# Shaping a minibinder against a bacterial HNH endonuclease

The target, a bacterial HNH endonuclease or one domain of it: MSYQQKKDEVWDKDQTVRGKDPDLNRKDKLGNLIYKPSYGKNSPMGWEIDHSIPQSKGGTDHLNNLQPLNTIANRQKSNNKI

The starting minibinder, 68 residues long: MSPEDAYLIGLDRFADEVHRNRSPSPATRRRRRREARRYRRGFERYSGAYSPTERRLILRLLSRVEAQ

Folding the sequences together gives this model.
Amino acid sequence: MSYQQKKDEVWDKDQTVRGKDPDLNRKDKLGNLIYKPSYGKNSPMGWEIDHSIPQSKGGTDHLNNLQPLNTIANRQKSNNKI
Amino acid sequence: MSPEDAYLIGLDRFADEVHRNRSPSPATRRRRRREARRYRRGFERYSGAYSPTERRLILRLLSRVEAQ
């Protein structure tokens, strides 16, 4: 599976935003706004692929273990607890 | 593109730039202060799509940039 295909499949899992294009705007599992072109950015609508079970603890790269997560909100919550 | 979308996208690019370049030139620092003031003026009108947590983080970013 290509990296772009995985990114698109992960994006499609999340909530749409009423009145906005679902190919550009969604919300992550915590309700934070994410913008598809802002993948990997450290910005208010930036996002990254999040593992529900971390890879270091045996989590897989299967779609069922992955979801988008807003980068800034995630870093605020647990940035220094790697 | 709606004015709201332009605001959201522009602010997103601004924040990414600030975070990518932590040692700006004096000219870049002045431009960033002007832009941060502009984003603050539009914040009340255009930030409704952000969560309360995101709004707090954005305002903190804007204040830090304005103080530089």
């Amino acid at each position: 599976m290509s990296y772009q295909q995985k990114k698109d499949e992960v994006w499609d899992k999340d909530q749409t935003v009423r009145g906005k294009d679902p190919d550009l705007n969604r919300k992550d599992k915590l309700g934070n706004l994410i913008y598809k072109p802002s993948y990997g950015k450290n910005s208010p609508m930036g996002w990254e692929i999040d593992h529900s079970i971390p890879q270091s603890k045996g989590g897989t790269d299967h779609l069922n273990n992955l979801q988008p997560l807003n980068t800034i909100a995630n870093r605020q919550k647990s940035n220094n607890k790697i | 593109m709606s004015p709201e979308d332009a605001y959201l996208i522009g602010l997103d690019r601004f924040a990414d730039e600030v975070h990518r370049n932590r040692s700006p030139s004096p000219a870049t620092r002045r431009r960033r202060r002007r832009e941060a003031r502009r984003y603050r003026r539009g914040f009340e009108r255009y930030s409704g799509a952000y969560s309360p947590t995101e709004r707090r983080l954005i305002l903190r970013l804007l204040s830090r940039v304005e103080a530089q």

The site centered on a target loop running from S38 to G46. Around it lay K20 in another loop, N32, L33, Y35 and N70 in strands, and I72, A73 and Q76 on a helix. The binder laid helix 1 along the central loop, while helix 3 and the loop before it reached the target's strands and helix.

Nothing was measured here: all structures and outcomes are computed predictions. Mutations were made in the binder, and each mutant was compared with the parent sequence, meaning the best design up to that point.

## Helix 1 and the edges of the site

The D5→P/L57→V mutant was predicted to bind far less tightly than the parent sequence. Binder D5 had formed a salt bridge with target K20, and binder L57 had rested against target I72 and Q76. The mutant could not be placed reliably, so the cause is an inference: proline removes the charge and may disturb helix 1, while valine has less reach than leucine.

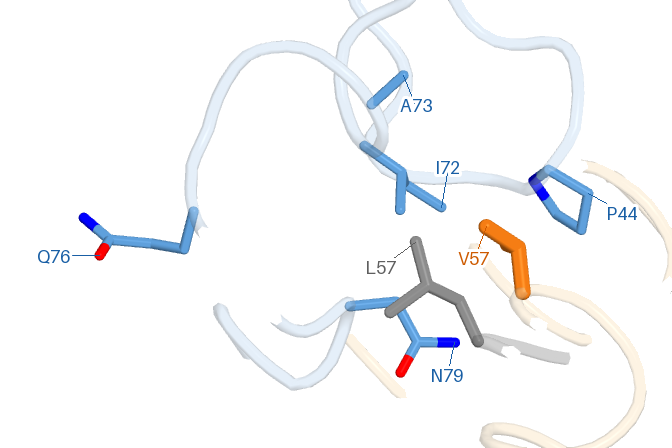
L57→V near target I72 and Q76, with the old side chain gray, the new one orange and target residues blue. These views use one predicted model apiece and draw its polar contacts as dashes; the description keeps to bonds found in a majority of the models.

When D16→Y/H19→A was modeled, the complex was greatly destabilized, and no dependable arrangement emerged. Binder D16 had lain against target K41, while binder H19 had touched target N42 and hydrogen-bonded to its backbone. An alanine side chain cannot make that bond, and tyrosine may have crowded the loop.

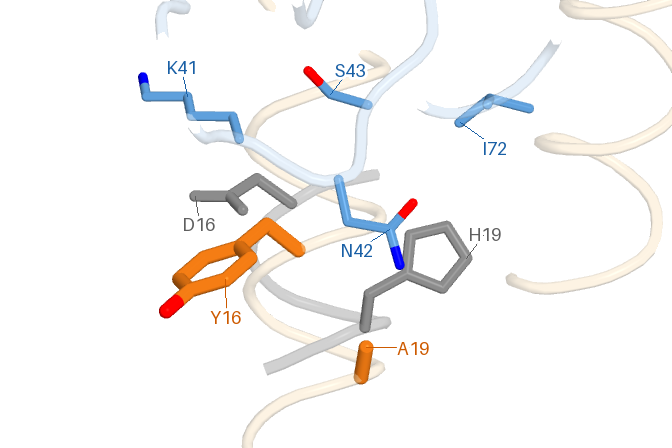
D16→Y/H19→A overlaid on the parent's pose, beside target K41, N42 and S43.

Introducing I9→V/D12→H/S51→T gave a steep decline in predicted binding and left the binder's position uncertain. Binder D12 had hydrogen-bonded to target S38, S43 and the M45 backbone while nestling against M45. A small carboxylate suits such a cluster of donors, and a histidine ring probably does not. However, binder I9 had met target Y35 and binder S51 had hydrogen-bonded to target N32, so any of the three mutations could have contributed.

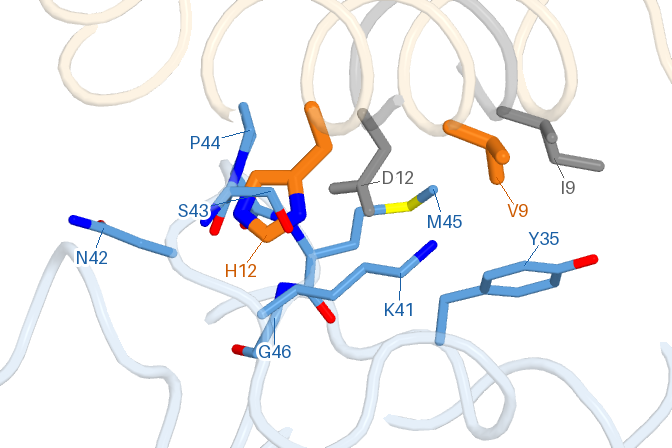
D12→H and I9→V overlaid on the parent's pose, near target Y35, S43 and M45.

Applied to the parent sequence, D12→S/R60→I was predicted to be highly detrimental, yielding no trustworthy complex. Binder R60 had only grazed target Q76, which points suspicion at position 12. Serine can hydrogen-bond, but it is neutral and probably too short to span aspartate's partners.

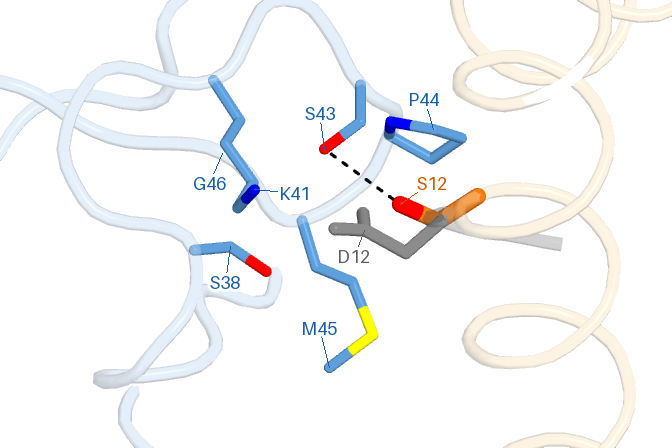
D12→S among target S38, S43 and M45.

D12→E/R60→K made predicted binding much weaker. Both mutations preserved charge, yet the binder found no well-defined position. If position 12 was responsible, charge alone was insufficient, and glutamate's extra methylene may have carried the carboxylate past the target's serines.

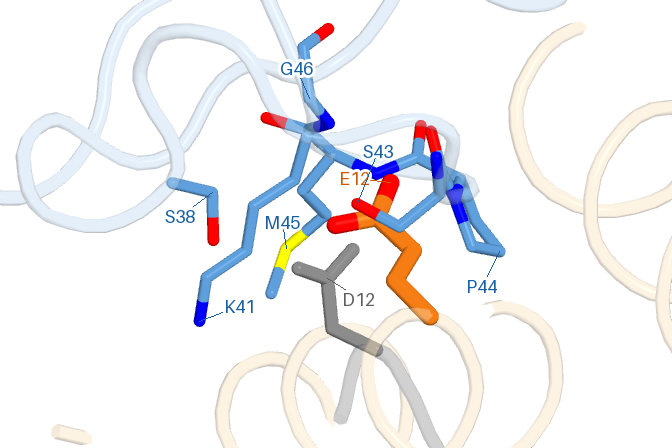
D12→E overlaid on the parent's pose, with target S38, S43 and M45.

The I9→S/D12→E/A49→T mutant was expected to bind far less tightly, and its contacts could not be assigned. Besides lengthening the acid again, it removed the hydrophobic side chain that had met target Y35. Binder A49 had only brushed target K20, K27 and L33, leaving threonine's role unclear.

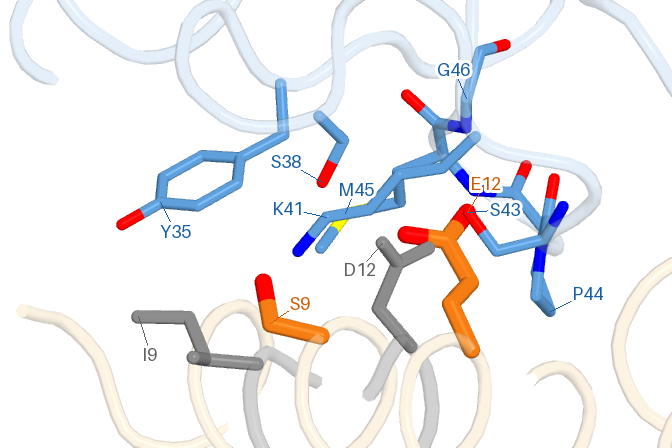
D12→E and I9→S overlaid on the parent's pose, near target Y35, S38 and S43.

Modeling D5→G/D12→Y/D16→Q strongly destabilized the complex, leaving no credible placement. Helix 1 lost the acids that had faced target K20, the loop serines and K41. Glycine may also have loosened the helix, and tyrosine was probably too bulky for the niche that binder D12 had occupied.

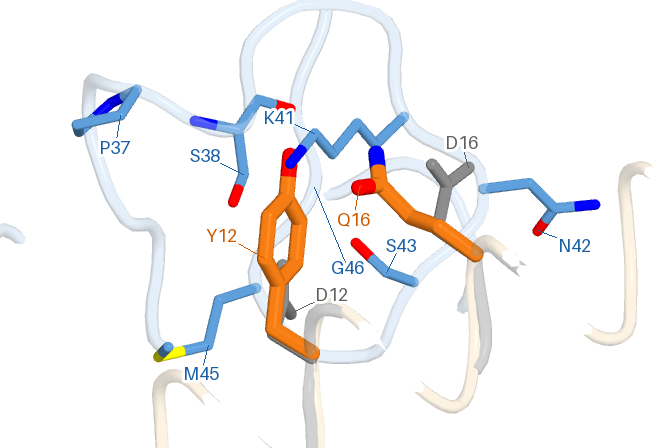
D12→Y and D16→Q overlaid on the parent's pose, beside target S38, K41 and S43.

With E4→Q/R13→I came a sharp decline in computed binding and an unresolved interface. Glutamine could not preserve the salt bridge from binder E4 to target K20. Binder R13 had made no lasting target contact, so the contacts only partly explain a loss this large.

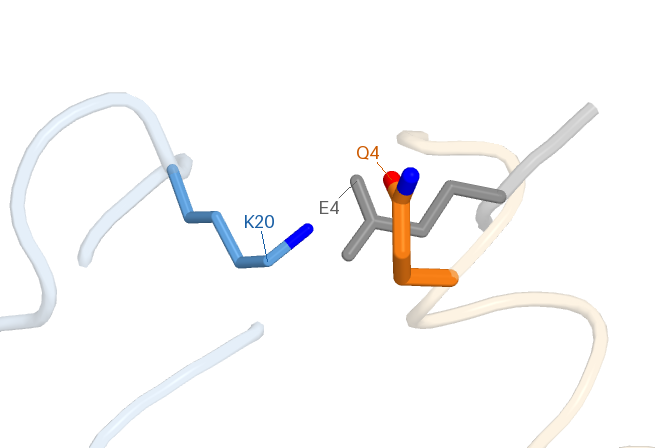
E4→Q overlaid on the parent's pose, next to target K20.

## The target's strands and the loop at N42

G10→A/H19→N/E54→Q was predicted to be highly beneficial, and this mutant became the parent sequence. Binder E54 had touched target N32 and hydrogen-bonded to target N70 and the L33 backbone. Q54 gave up N70 but kept the rest, settled against target L33 and added a hydrogen bond to the target's P44 backbone. An amide both donates and accepts, which plausibly let it bridge strand and loop.

Binder N19 preserved histidine's contacts with target N42. Binder A10, like the glycine before it, made no persistent contact, though it may have steadied helix 1. The gain cannot be assigned to any one mutation.

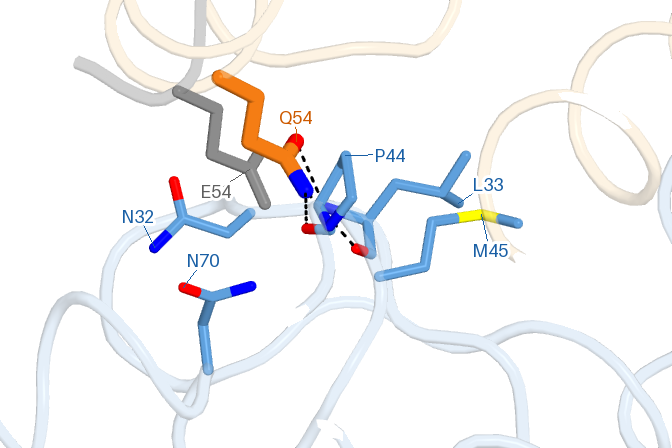
E54→Q among target N32, L33, P44 and N70.

N19→L/A49→R/Q54→T made modeled binding much weaker, with no reliable geometry to inspect. Leucine's side chain cannot hydrogen-bond to the target's N42 backbone, and threonine was probably too short to bridge target L33 and P44. Arginine may also have been repelled by target K20 and K27.

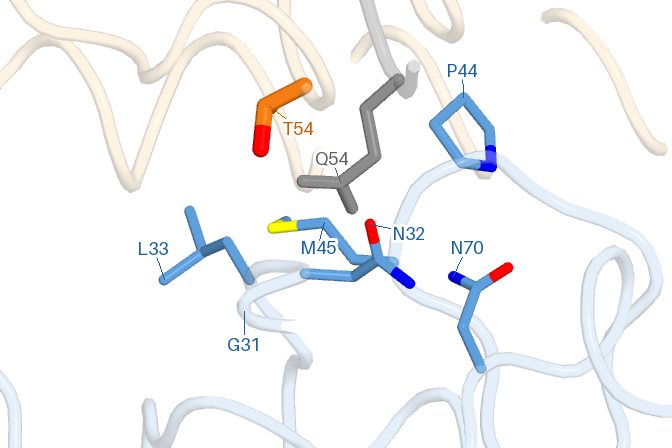
Q54→T overlaid on the parent's pose, near target N32, L33 and P44.

The A49→G/Y50→R/Q54→I mutant was predicted to bind far less tightly. In the parent, binder Y50 had covered target L33 and M45, whereas arginine scarcely reached L33. Binder I54 lacked glutamine's bonds to the backbone and only skimmed target P44 and N70, and G49 lost alanine's light contacts.

Elsewhere, binder E4 parted from target K20 and binder S51 from target N32, although binder D16 gained a hydrogen bond to the target's N42 backbone. Losing both the ring and the amide apparently loosened this side of the interface.

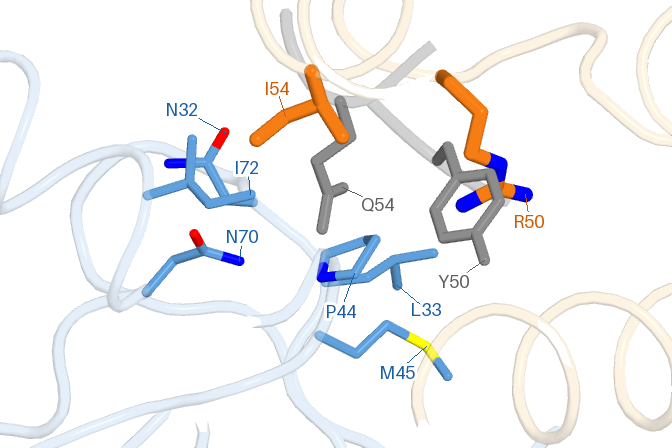
Q54→I and Y50→R facing target L33, P44, M45 and N70.

## Around target K20 and M45

When L8→E/T53→L was modeled, the complex was stabilized, and both mutations were carried forward. Binder E8 kept leucine's contact with target M45 and added a salt bridge to target K20, as suits a side chain with an aliphatic stem and a charged tip. Binder T53 had hardly touched target N32, while L53 packed against target A73. Either change, or both, could account for the gain.

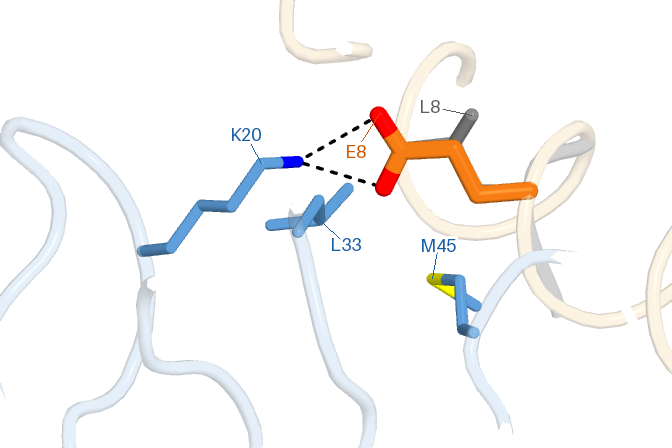
L8→E with target K20, L33 and M45.

Introducing E35→L/Y50→F/S63→A gave no real shift in predicted binding, so the parent sequence stayed. Binder Y50 had by now been resting on target L33 alone. Phenylalanine reached target M45 as well, while binder A15 slipped off target S43. Binder positions 35 and 63 had no stable target contact before or after. The tyrosine hydroxyl therefore looked dispensable.

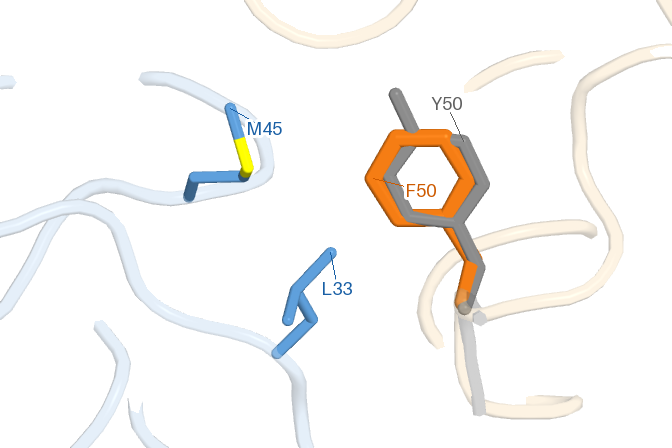
Y50→F beside target L33 and M45.

Applied to the parent sequence, E8→L/R29→K/L53→I was predicted to be detrimental. Binder L8 still met target M45 but lost the salt bridge to target K20, and β-branched I53 only brushed target N32 and A73. Binder A15 also left target S43, while position 29 stayed out of contact. Undoing the recent gains at positions 8 and 53 is the likely explanation.

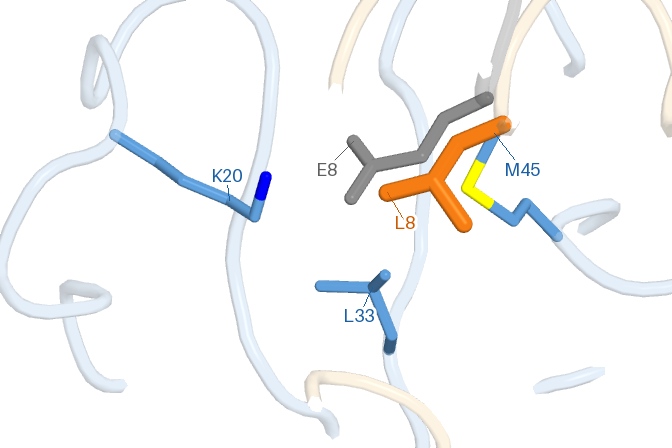
E8→L with target K20, L33 and M45.

## The central loop and the target's helix

D16→S/Y50→F made computed binding essentially no different and was not retained. Binder S16 traded aspartate's packing against target K41 for glancing contacts with K41, N42 and S43. Binder F50 again touched target L33 and M45, and binder A15 again lost target S43. An acid at position 16 thus seemed unnecessary, at least alongside F50.

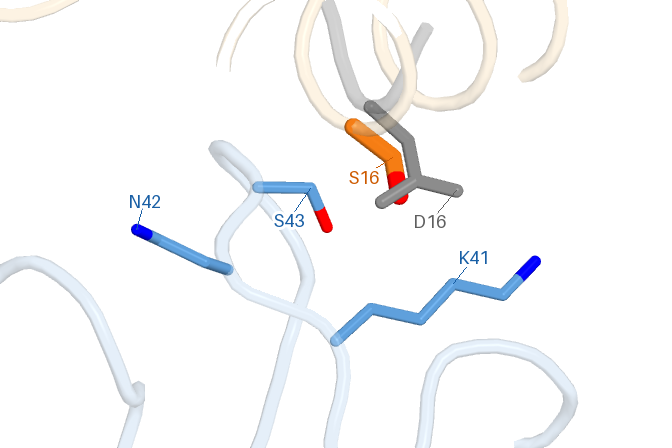
D16→S near target K41, N42 and S43.

The D5→E/E8→Q/D12→V mutant was expected to bind far less tightly. Binder V12 lay against target Y35 and M45 but made none of aspartate's hydrogen bonds. The salt bridges from positions 5 and 8 also disappeared: binder Q8 hydrogen-bonded to target K20 instead, while binder E5 leaned on that lysine and bonded to target N25 and the D21 backbone.

Helix 1 appeared to shift. Binder D16 took over the hydrogen bonds to target S38 and S43, and binder R13 bonded to target Y35, but binder A15 lost its packing against target S43 and P44, as did binder N19 against target N42. The new polar contacts evidently did not compensate.

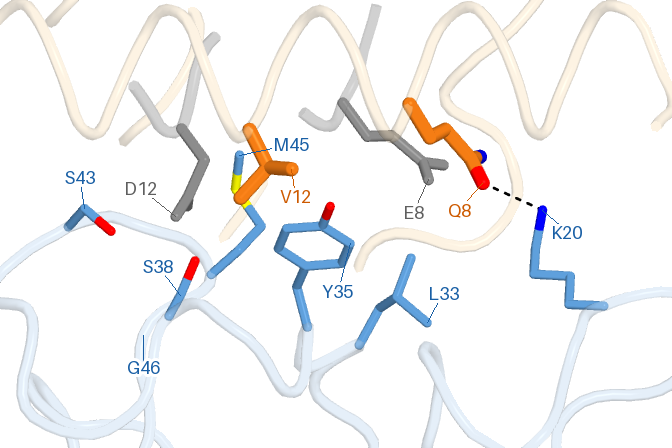
D12→V and E8→Q among target K20, Y35, S38, S43 and M45.

Modeling R22→P/L53→F/L57→A stabilized the complex, and these mutations were kept. Where binder L53 had met only target A73, phenylalanine spread across target I72, A73 and Q76. Binder L57 had packed against target I72, which alanine merely grazed, perhaps making room for the ring. Binder Y50 also regained target M45. Position 22 made no consistent target contact either way, though proline may have stiffened its loop. The individual contributions were not separated.

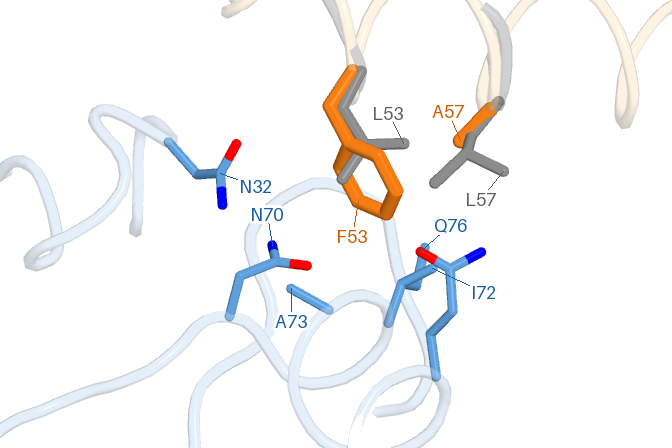
L53→F and L57→A facing target I72, A73 and Q76.

## The whole interface

The best design carried L8→E/G10→A/H19→N/R22→P/T53→F/E54→Q/L57→A. Its interface was modeled with confidence, and it was predicted to bind far better than the starting design.

Its sequence: MSPEDAYEIALDRFADEVNRNPSPSPATRRRRRREARRYRRGFERYSGAYSPFQRRAILRLLSRVEAQ

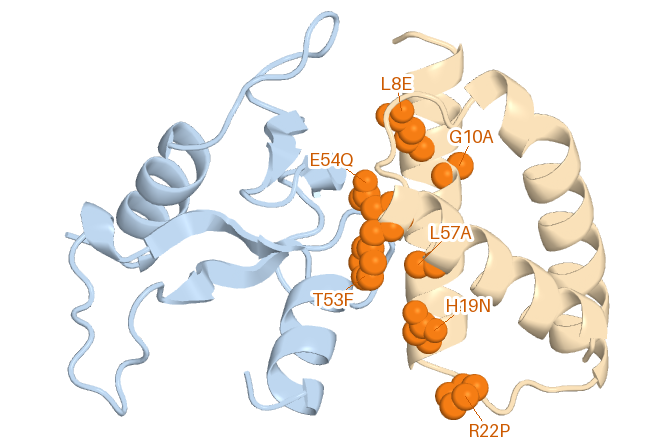
The whole final complex, with the target pale blue, the binder pale orange and side chains that differ from the start as orange spheres.

The predictions favored aspartate at binder position 12, engaging target S38, S43 and the M45 backbone. Every replacement fared much worse, although each came with other mutations. They also favored acids at binder positions 4, 5 and 8 around target K20, a hydrogen-bonding side chain at 19 for target N42, and glutamine at 54 to link the target's L33 and P44 backbones.

Around this polar core, the favored binder set I9 against target Y35, A15 and I58 against target P44, and S51 against target N32. It had an aromatic ring at 50 over target L33, and a large hydrophobic residue at 53 on the target's helix, best as phenylalanine paired with alanine at 57. Serine at 16 and phenylalanine at 50 were tolerated. The combinations to avoid, on these predictions, were those that replaced D12, removed acids facing target K20, put arginine at 49 or 50, or exchanged Q54 for a β-branched residue.